The target is an HTH LytTR-type domain-containing protein from Paenibacillus.

Target sequence: MITLSVTKDVNGQSGVVSLPIDEILYMQHSSGLRKVVVYTEDGTYYTTGPLSYWCTALNNSGFEFSVGDRTAAINVRKIVRMNDFFKTAYFNLNSKNGCMLSKIGYEDLKKQLGSAIENIVFN

Starting minibinder: MSFEELAAELREAMRELKKAKKNGKKFEKVVKKLRKIIYRAMDAGEDPEKISMLRLMALQAYLEAQ

The two are predicted to dock like this:
Amino acid sequence: MITLSVTKDVNGQSGVVSLPIDEILYMQHSSGLRKVVVYTEDGTYYTTGPLSYWCTALNNSGFEFSVGDRTAAINVRKIVRMNDFFKTAYFNLNSKNGCMLSKIGYEDLKKQLGSAIENIVFN
Amino acid sequence: MSFEELAAELREAMRELKKAKKNGKKFEKVVKKLRKIIYRAMDAGEDPEKISMLRLMALQAYLEAQ
Repeated sequence: MITLSVTKDVNGQSGVVSLPIDEILYMQHSSGLRKVVVYTEDGTYYTTGPLSYWCTALNNSGFEFSVGDRTAAINVRKIVRMNDFFKTAYFNLNSKNGCMLSKIGYEDLKKQLGSAIENIVFN
Repeated sequence: MSFEELAAELREAMRELKKAKKNGKKFEKVVKKLRKIIYRAMDAGEDPEKISMLRLMALQAYLEAQ
């Protein structure tokens, strides 16, 4: 089982935890926090960047992450719903945890999905 | 920027969306404005539940403008 070392808080005072990669919905660089924010169904975690380094490493470890505009990396296999208007991918049927992409990143994501796009709800 | 300020900007953009002609250039510009507000909340590291609320508000305004 491959994991990412993350913290539950921005400053690391909660210590390091090992987060299974298959729990990650998406990762987003935050300039305000100067951290990579790691989103899961159960909450958020933090690690340092660069985000592109993690995306490359994970994609070479059997996972499938799509990098939109260098600030977000989305776990493609977790997507269940997309909205063309807001260029956003969602990981459940409500609108809670969405990853908003650039126009180009959103179109690249659709290409990367290929035939799997048939399983995606668009709304 | 505070969440309250972002929410106020979002509400103003939602009002502009209601006034814009459906699928016209102004409508599209207001949608880009809505997306920018949500992006700024994410980039600032705002609470994910608050970001989700902003997304739902924007989506609802879009659906009502249809």

All structures and outcomes here are computed, not measured, with each effect judged from a predicted interface.

Q: Do the binder edits G24E and L59H tend to improve or spoil binding?

A: They improve predicted binding, and both are kept. On helix 3, L59 lies against target F86, whereas H59 hydrogen-bonds to target R81 and Y90 and touches N83 and S95. Binder position 24 makes no lasting contact either way, so the polar histidine is the likelier cause, though it is not tested alone.

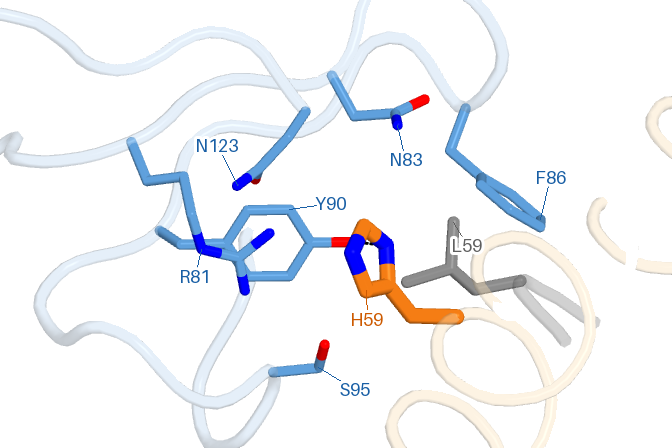
L59H near target R81, F86 and Y90, with the old side chain gray, the new one orange and target residues blue. Here and below, any dashes link polar atoms that lie close in one sampled model; the description keeps to bonds found in a majority of the models.

Q: How would R55K change engagement, compared with the best design so far?

A: It strengthens modelled engagement and is carried forward. Lysine keeps arginine's hydrogen bond to the target's G98 backbone, adds one to Y26 and rests against M100. Binder S52 also gains a hydrogen bond to target N97. The smaller charged tip may simply fit better here.

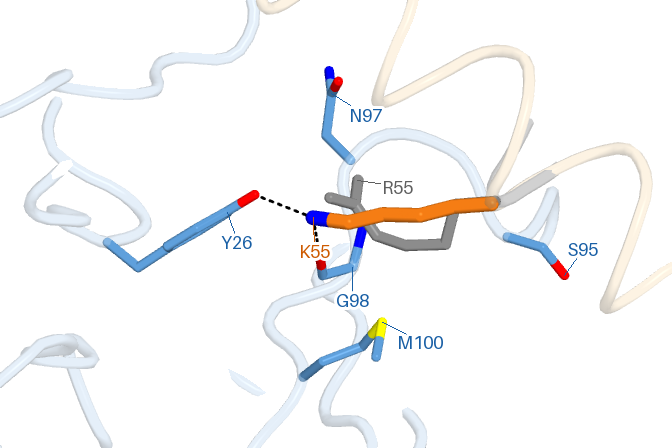
R55K beside target Y26, G98 and M100.

Q: Does pairing D43Y with K55S favour or disfavour binding?

A: It strongly disfavours predicted binding and is dropped. Beforehand, binder D43 hydrogen-bonds to target S31, and binder K55 to target Y26 and G98. Serine is probably too short to replace lysine, but the variant cannot be placed reliably on the target, so its contacts are unknown.

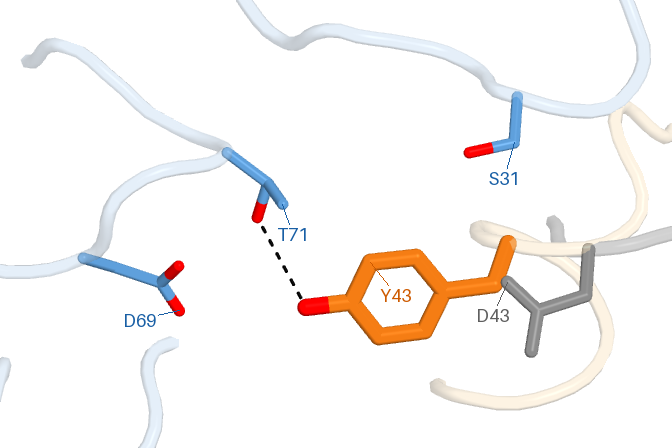
D43Y with target S31, D69 and T71.

Q: Would A44M, S52E and A58G improve or spoil binding?

A: They are expected to spoil it, and none stays. Binder position 52 trades a hydrogen bond with target N97 for one with Y26, while position 44 still only grazes target G32. Glycine at binder 58 gives up most of alanine's contact with target F86 and may also loosen helix 3.

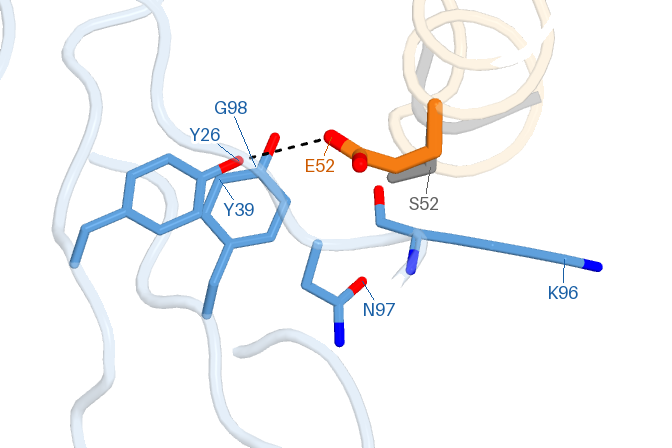
S52E among target Y26, K96 and N97.

Q: What does Y62F do to the binder's engagement?

A: It leaves predicted engagement about the same and is not adopted. Without its hydroxyl, the ring loses target N83 but still lies against F85 and F86, suggesting that the ring is the useful part.

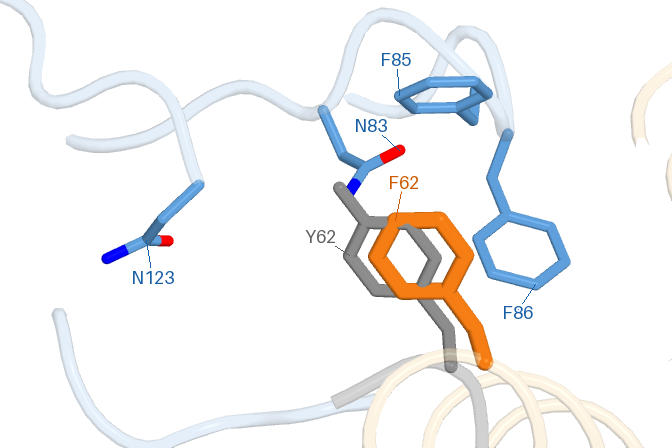
Y62F next to target N83, F85 and F86.

Q: Is binding favoured or disfavoured by F27I, K55W and Y62F?

A: It is disfavoured in the prediction, so the set is discarded. Binder positions 27 and 62 both still touch target F85. Tryptophan spreads over target F86, T88, Y90 and M100 and hydrogen-bonds to Y90, but lysine's bonds to target Y26 and G98 disappear. Broader contact may not make up for losing the amine.

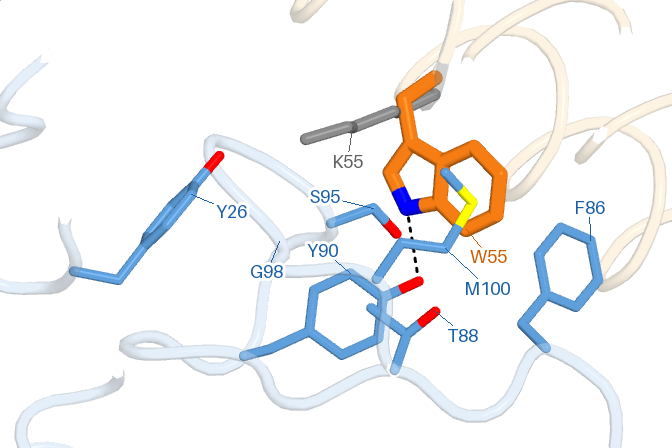
K55W amid target F86, T88, Y90 and M100.

Q: Do E28K and Y39M tend to improve or spoil binding to the target?

A: They are predicted to improve it, and both join the best design so far. These helix 2 positions keep their partners, 28 on target F85 and 39 on target M100. Elsewhere, binder L56 and H59 gain contact with target K96, while binder K55 loses its bond to target Y26. Flexible methionine may settle more easily, but the contacts give no clear explanation.

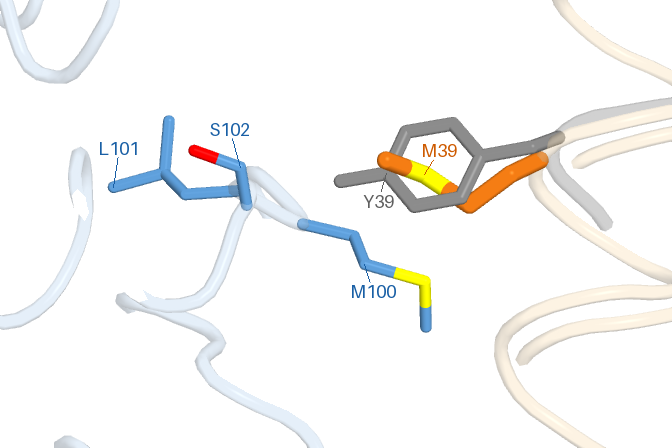
Y39M alongside target M100, L101 and S102.

Q: How does engagement respond to K55F and Q60D?

A: Modelled engagement weakens, and the pair is set aside. Phenylalanine touches target Y90, N97, G98 and M100 but cannot donate lysine's hydrogen bond to the G98 backbone, a plausible cost. Binder Q60 brushes target K96, while D60 finds no steady partner in this variant.

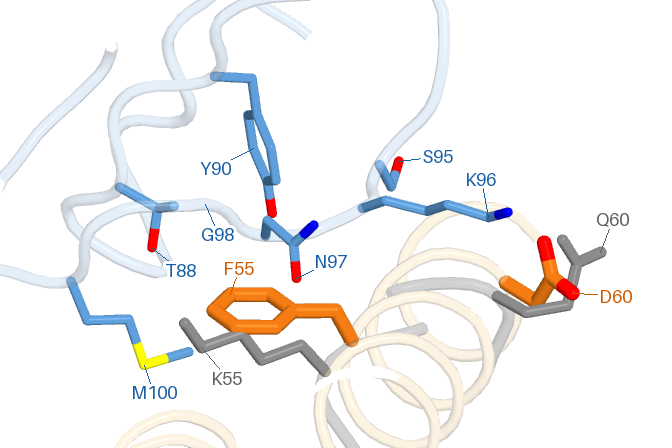
K55F and Q60D with target Y90, K96, G98 and M100.

Q: Do L34F and K55R work for or against binding?

A: They work heavily against predicted binding, and neither is kept. Binder position 34 contacts target F86 as either residue. Arginine hydrogen-bonds to target Y26 and G98, yet other helix 3 residues lose contacts with target K96 and N97. This fits the earlier preference for lysine, although the bulkier binder F34 may contribute.

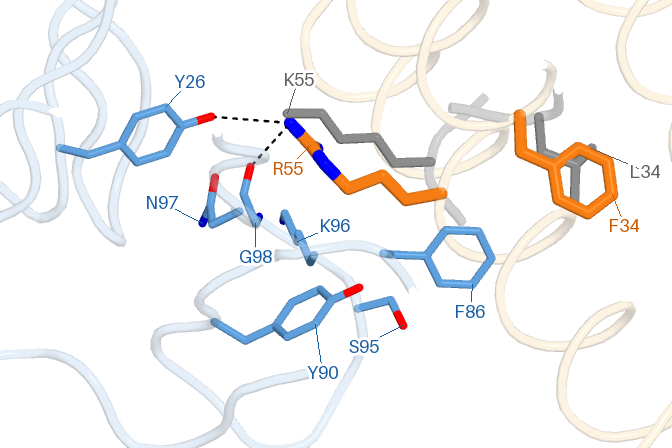
K55R and L34F near target Y26, F86 and G98.

Q: Do D43H, A44Y and Q60E tend to help or harm binding?

A: They harm computed binding and are left behind. Binder E60 forms a salt bridge with target K96, but position 43 loses its backbone hydrogen bond to target G32. Both new rings merely skim the target, so they may cost more than the bridge supplies.

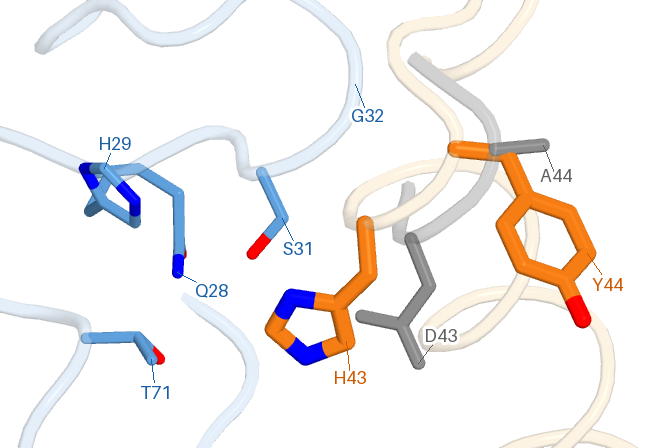
D43H and A44Y by target S31, G32 and T71.

Q: How would S52A, Q60D and Y62F alter engagement?

A: They strengthen predicted engagement, and all three are retained. Binder A52 rests on target N97 in place of serine's hydrogen bond, and binder F62 stays on target F85 and F86. This time binder D60 forms a salt bridge with target K96. That charge pairing is a plausible source of the gain, but no variant isolates it.

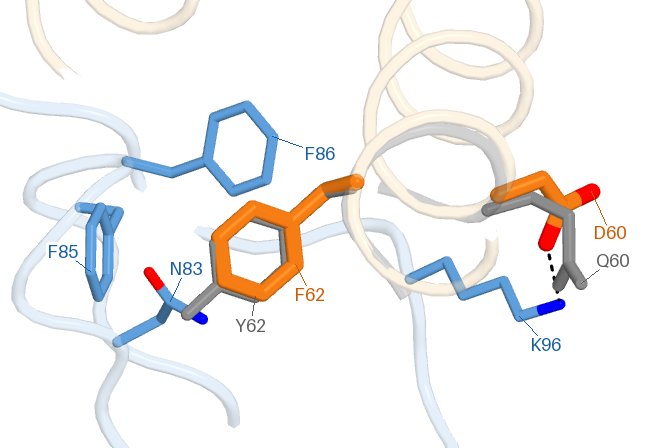
Y62F and Q60D with target F85, F86 and K96.

Q: Do E9L and L56T favour or disfavour binding?

A: They favour modelled binding and are carried forward. Binder position 9, on helix 1, has no stable target contact, and position 56 touches target K96 before and after. The contacts do not explain the gain.

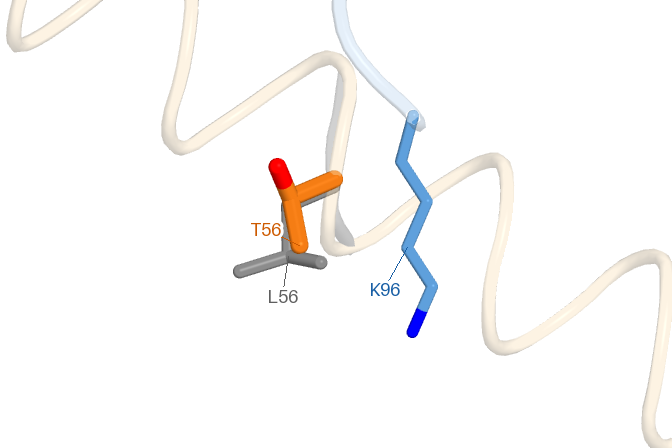
L56T beside target K96.

Q: Is binding improved or spoiled by L10N, K32E and A44D?

A: Predicted binding is badly spoiled, so the best design so far stands. Binder positions 10 and 32 have no steady target partner either way, and D44 only grazes target S30 and G32. The interface offers little explanation, though replacing leucine with polar asparagine might unsettle the binder's own fold.

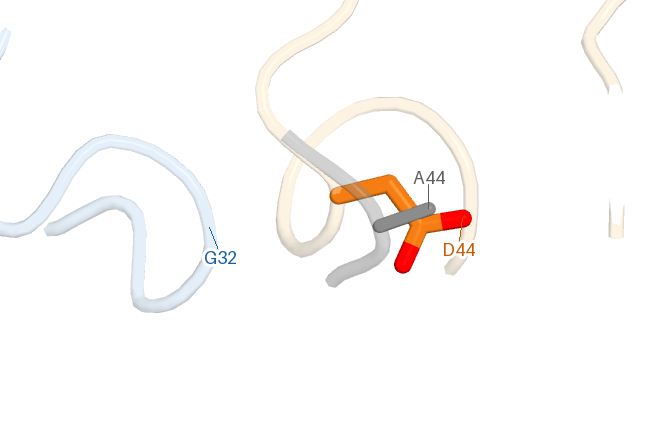
A44D near target G32.

Q: What happens to engagement with L10N, A52D and H59Q?

A: It weakens sharply in the prediction, and the edits are dropped. Binder D52 adds a hydrogen bond to target N97. Binder Q59 adds one to target Y90 but loses histidine's contact with F86. Both variants carrying L10N fare very poorly, which casts suspicion on that edit without proving it responsible.

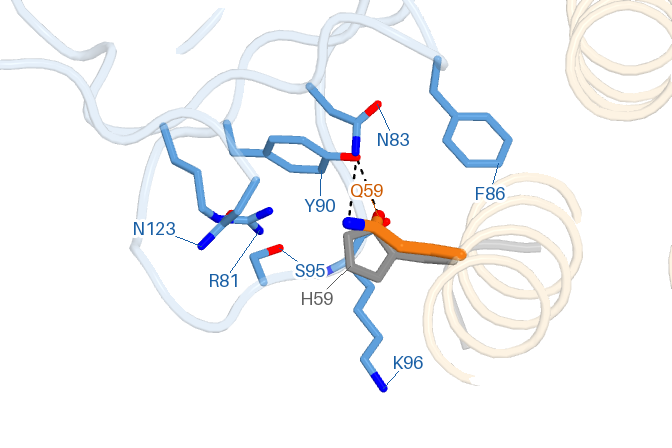
H59Q among target F86, Y90 and K96.

Q: Would M39F, A44S and A52N favour or disfavour binding?

A: They are predicted to do neither to any clear degree, and are not taken up. Binder F39 reaches target L101 as well as M100, binder N52 stays on target N97, and binder S44 loses a faint contact with target G32. These changes may be tolerated individually or may cancel out.

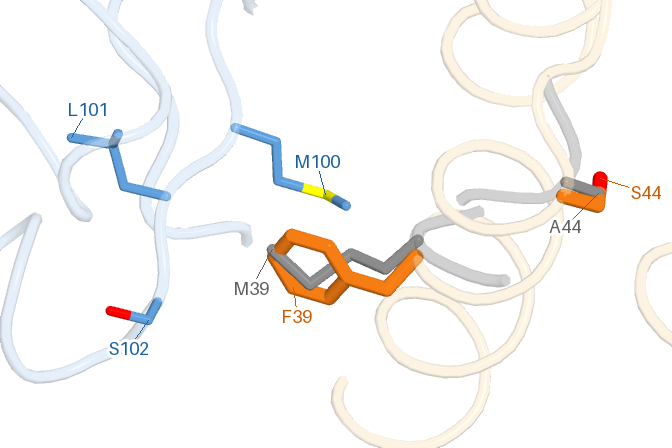
M39F and A44S with target M100, L101 and S102.

Q: Do V31F, M39F and H59Y improve or spoil binding?

A: They greatly spoil computed binding and are rejected. Binder F31 keeps valine's partners, target F85 and F86, and binder F39 again adds target L101. Binder Y59 gains hydrogen bonds to target R81 and the N123 backbone. However, binder K28 and L34 lose target F85 and F86 respectively, suggesting that the larger rings crowd their neighbours away.

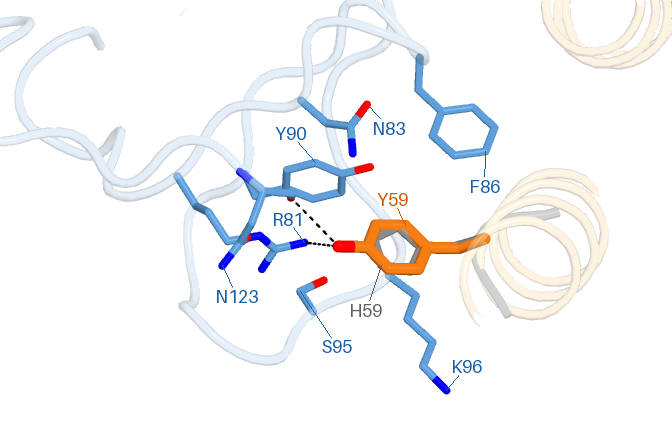
H59Y near target R81, F86, Y90 and N123.

Q: How would R35W, I38K and A58I change engagement?

A: They weaken modelled engagement severely, and none is kept. Beforehand, binder R35 hydrogen-bonds to the target backbone at F86 and L101, while binder I38 and A58 sit on target M100 and F86 respectively. The variant has no dependable placement. Losing arginine's bonds, putting charge against methionine and crowding the phenylalanine are all possible causes.

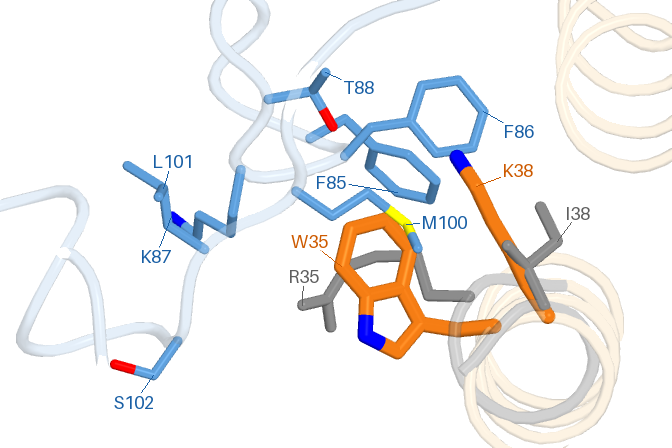
R35W and I38K around target F86, K87, M100 and L101.

Q: Which design is best overall?

A: It is the one carrying E9L, G24E, E28K, Y39M, S52A, R55K, L56T, L59H, Q60D and Y62F. Its predicted binding is far better than the starting design's, and its interface is modelled with confidence.

Final sequence: MSFEELAALLREAMRELKKAKKNEKKFKKVVKKLRKIIMRAMDAGEDPEKIAMLKTMAHDAFLEAQ

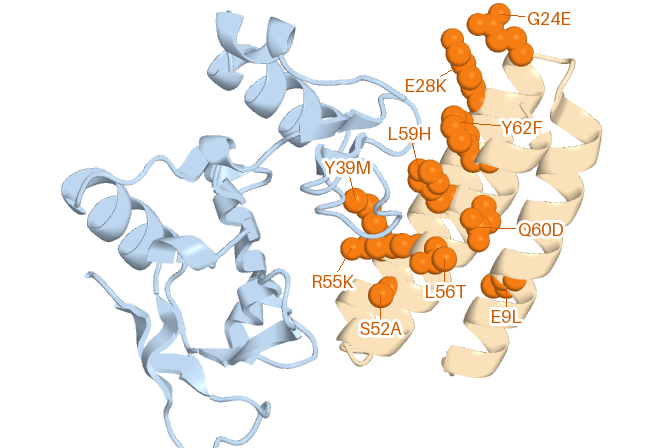
The final complex, with the target pale blue, the binder pale orange and side chains that differ from the start as orange spheres.

Q: What does this target want from a binder?

A: The predictions favour largely nonpolar cover for target F85 and F86, supplied by binder F27, V31, L34, A58 and F62, and for target M100, supplied by binder I38 and M39. Tyrosine serves about as well as phenylalanine at binder 62.

Around that patch, they favour long, positive side chains that hydrogen-bond to the target backbone: arginine at binder 35 and lysine at 55, where lysine beats arginine in a direct comparison. Target K96 is met by binder T56, H59 and the acidic D60, and target N97 by binder A52 and K55.

The predictions argue against replacing binder K55 or L10, enlarging V31 or L34, putting rings at 43, and disturbing R35, I38 or A58, although most of these warnings come from combined edits. Extra hydrogen bonds or bulk do not reliably improve predicted binding, especially when existing contacts are lost in exchange.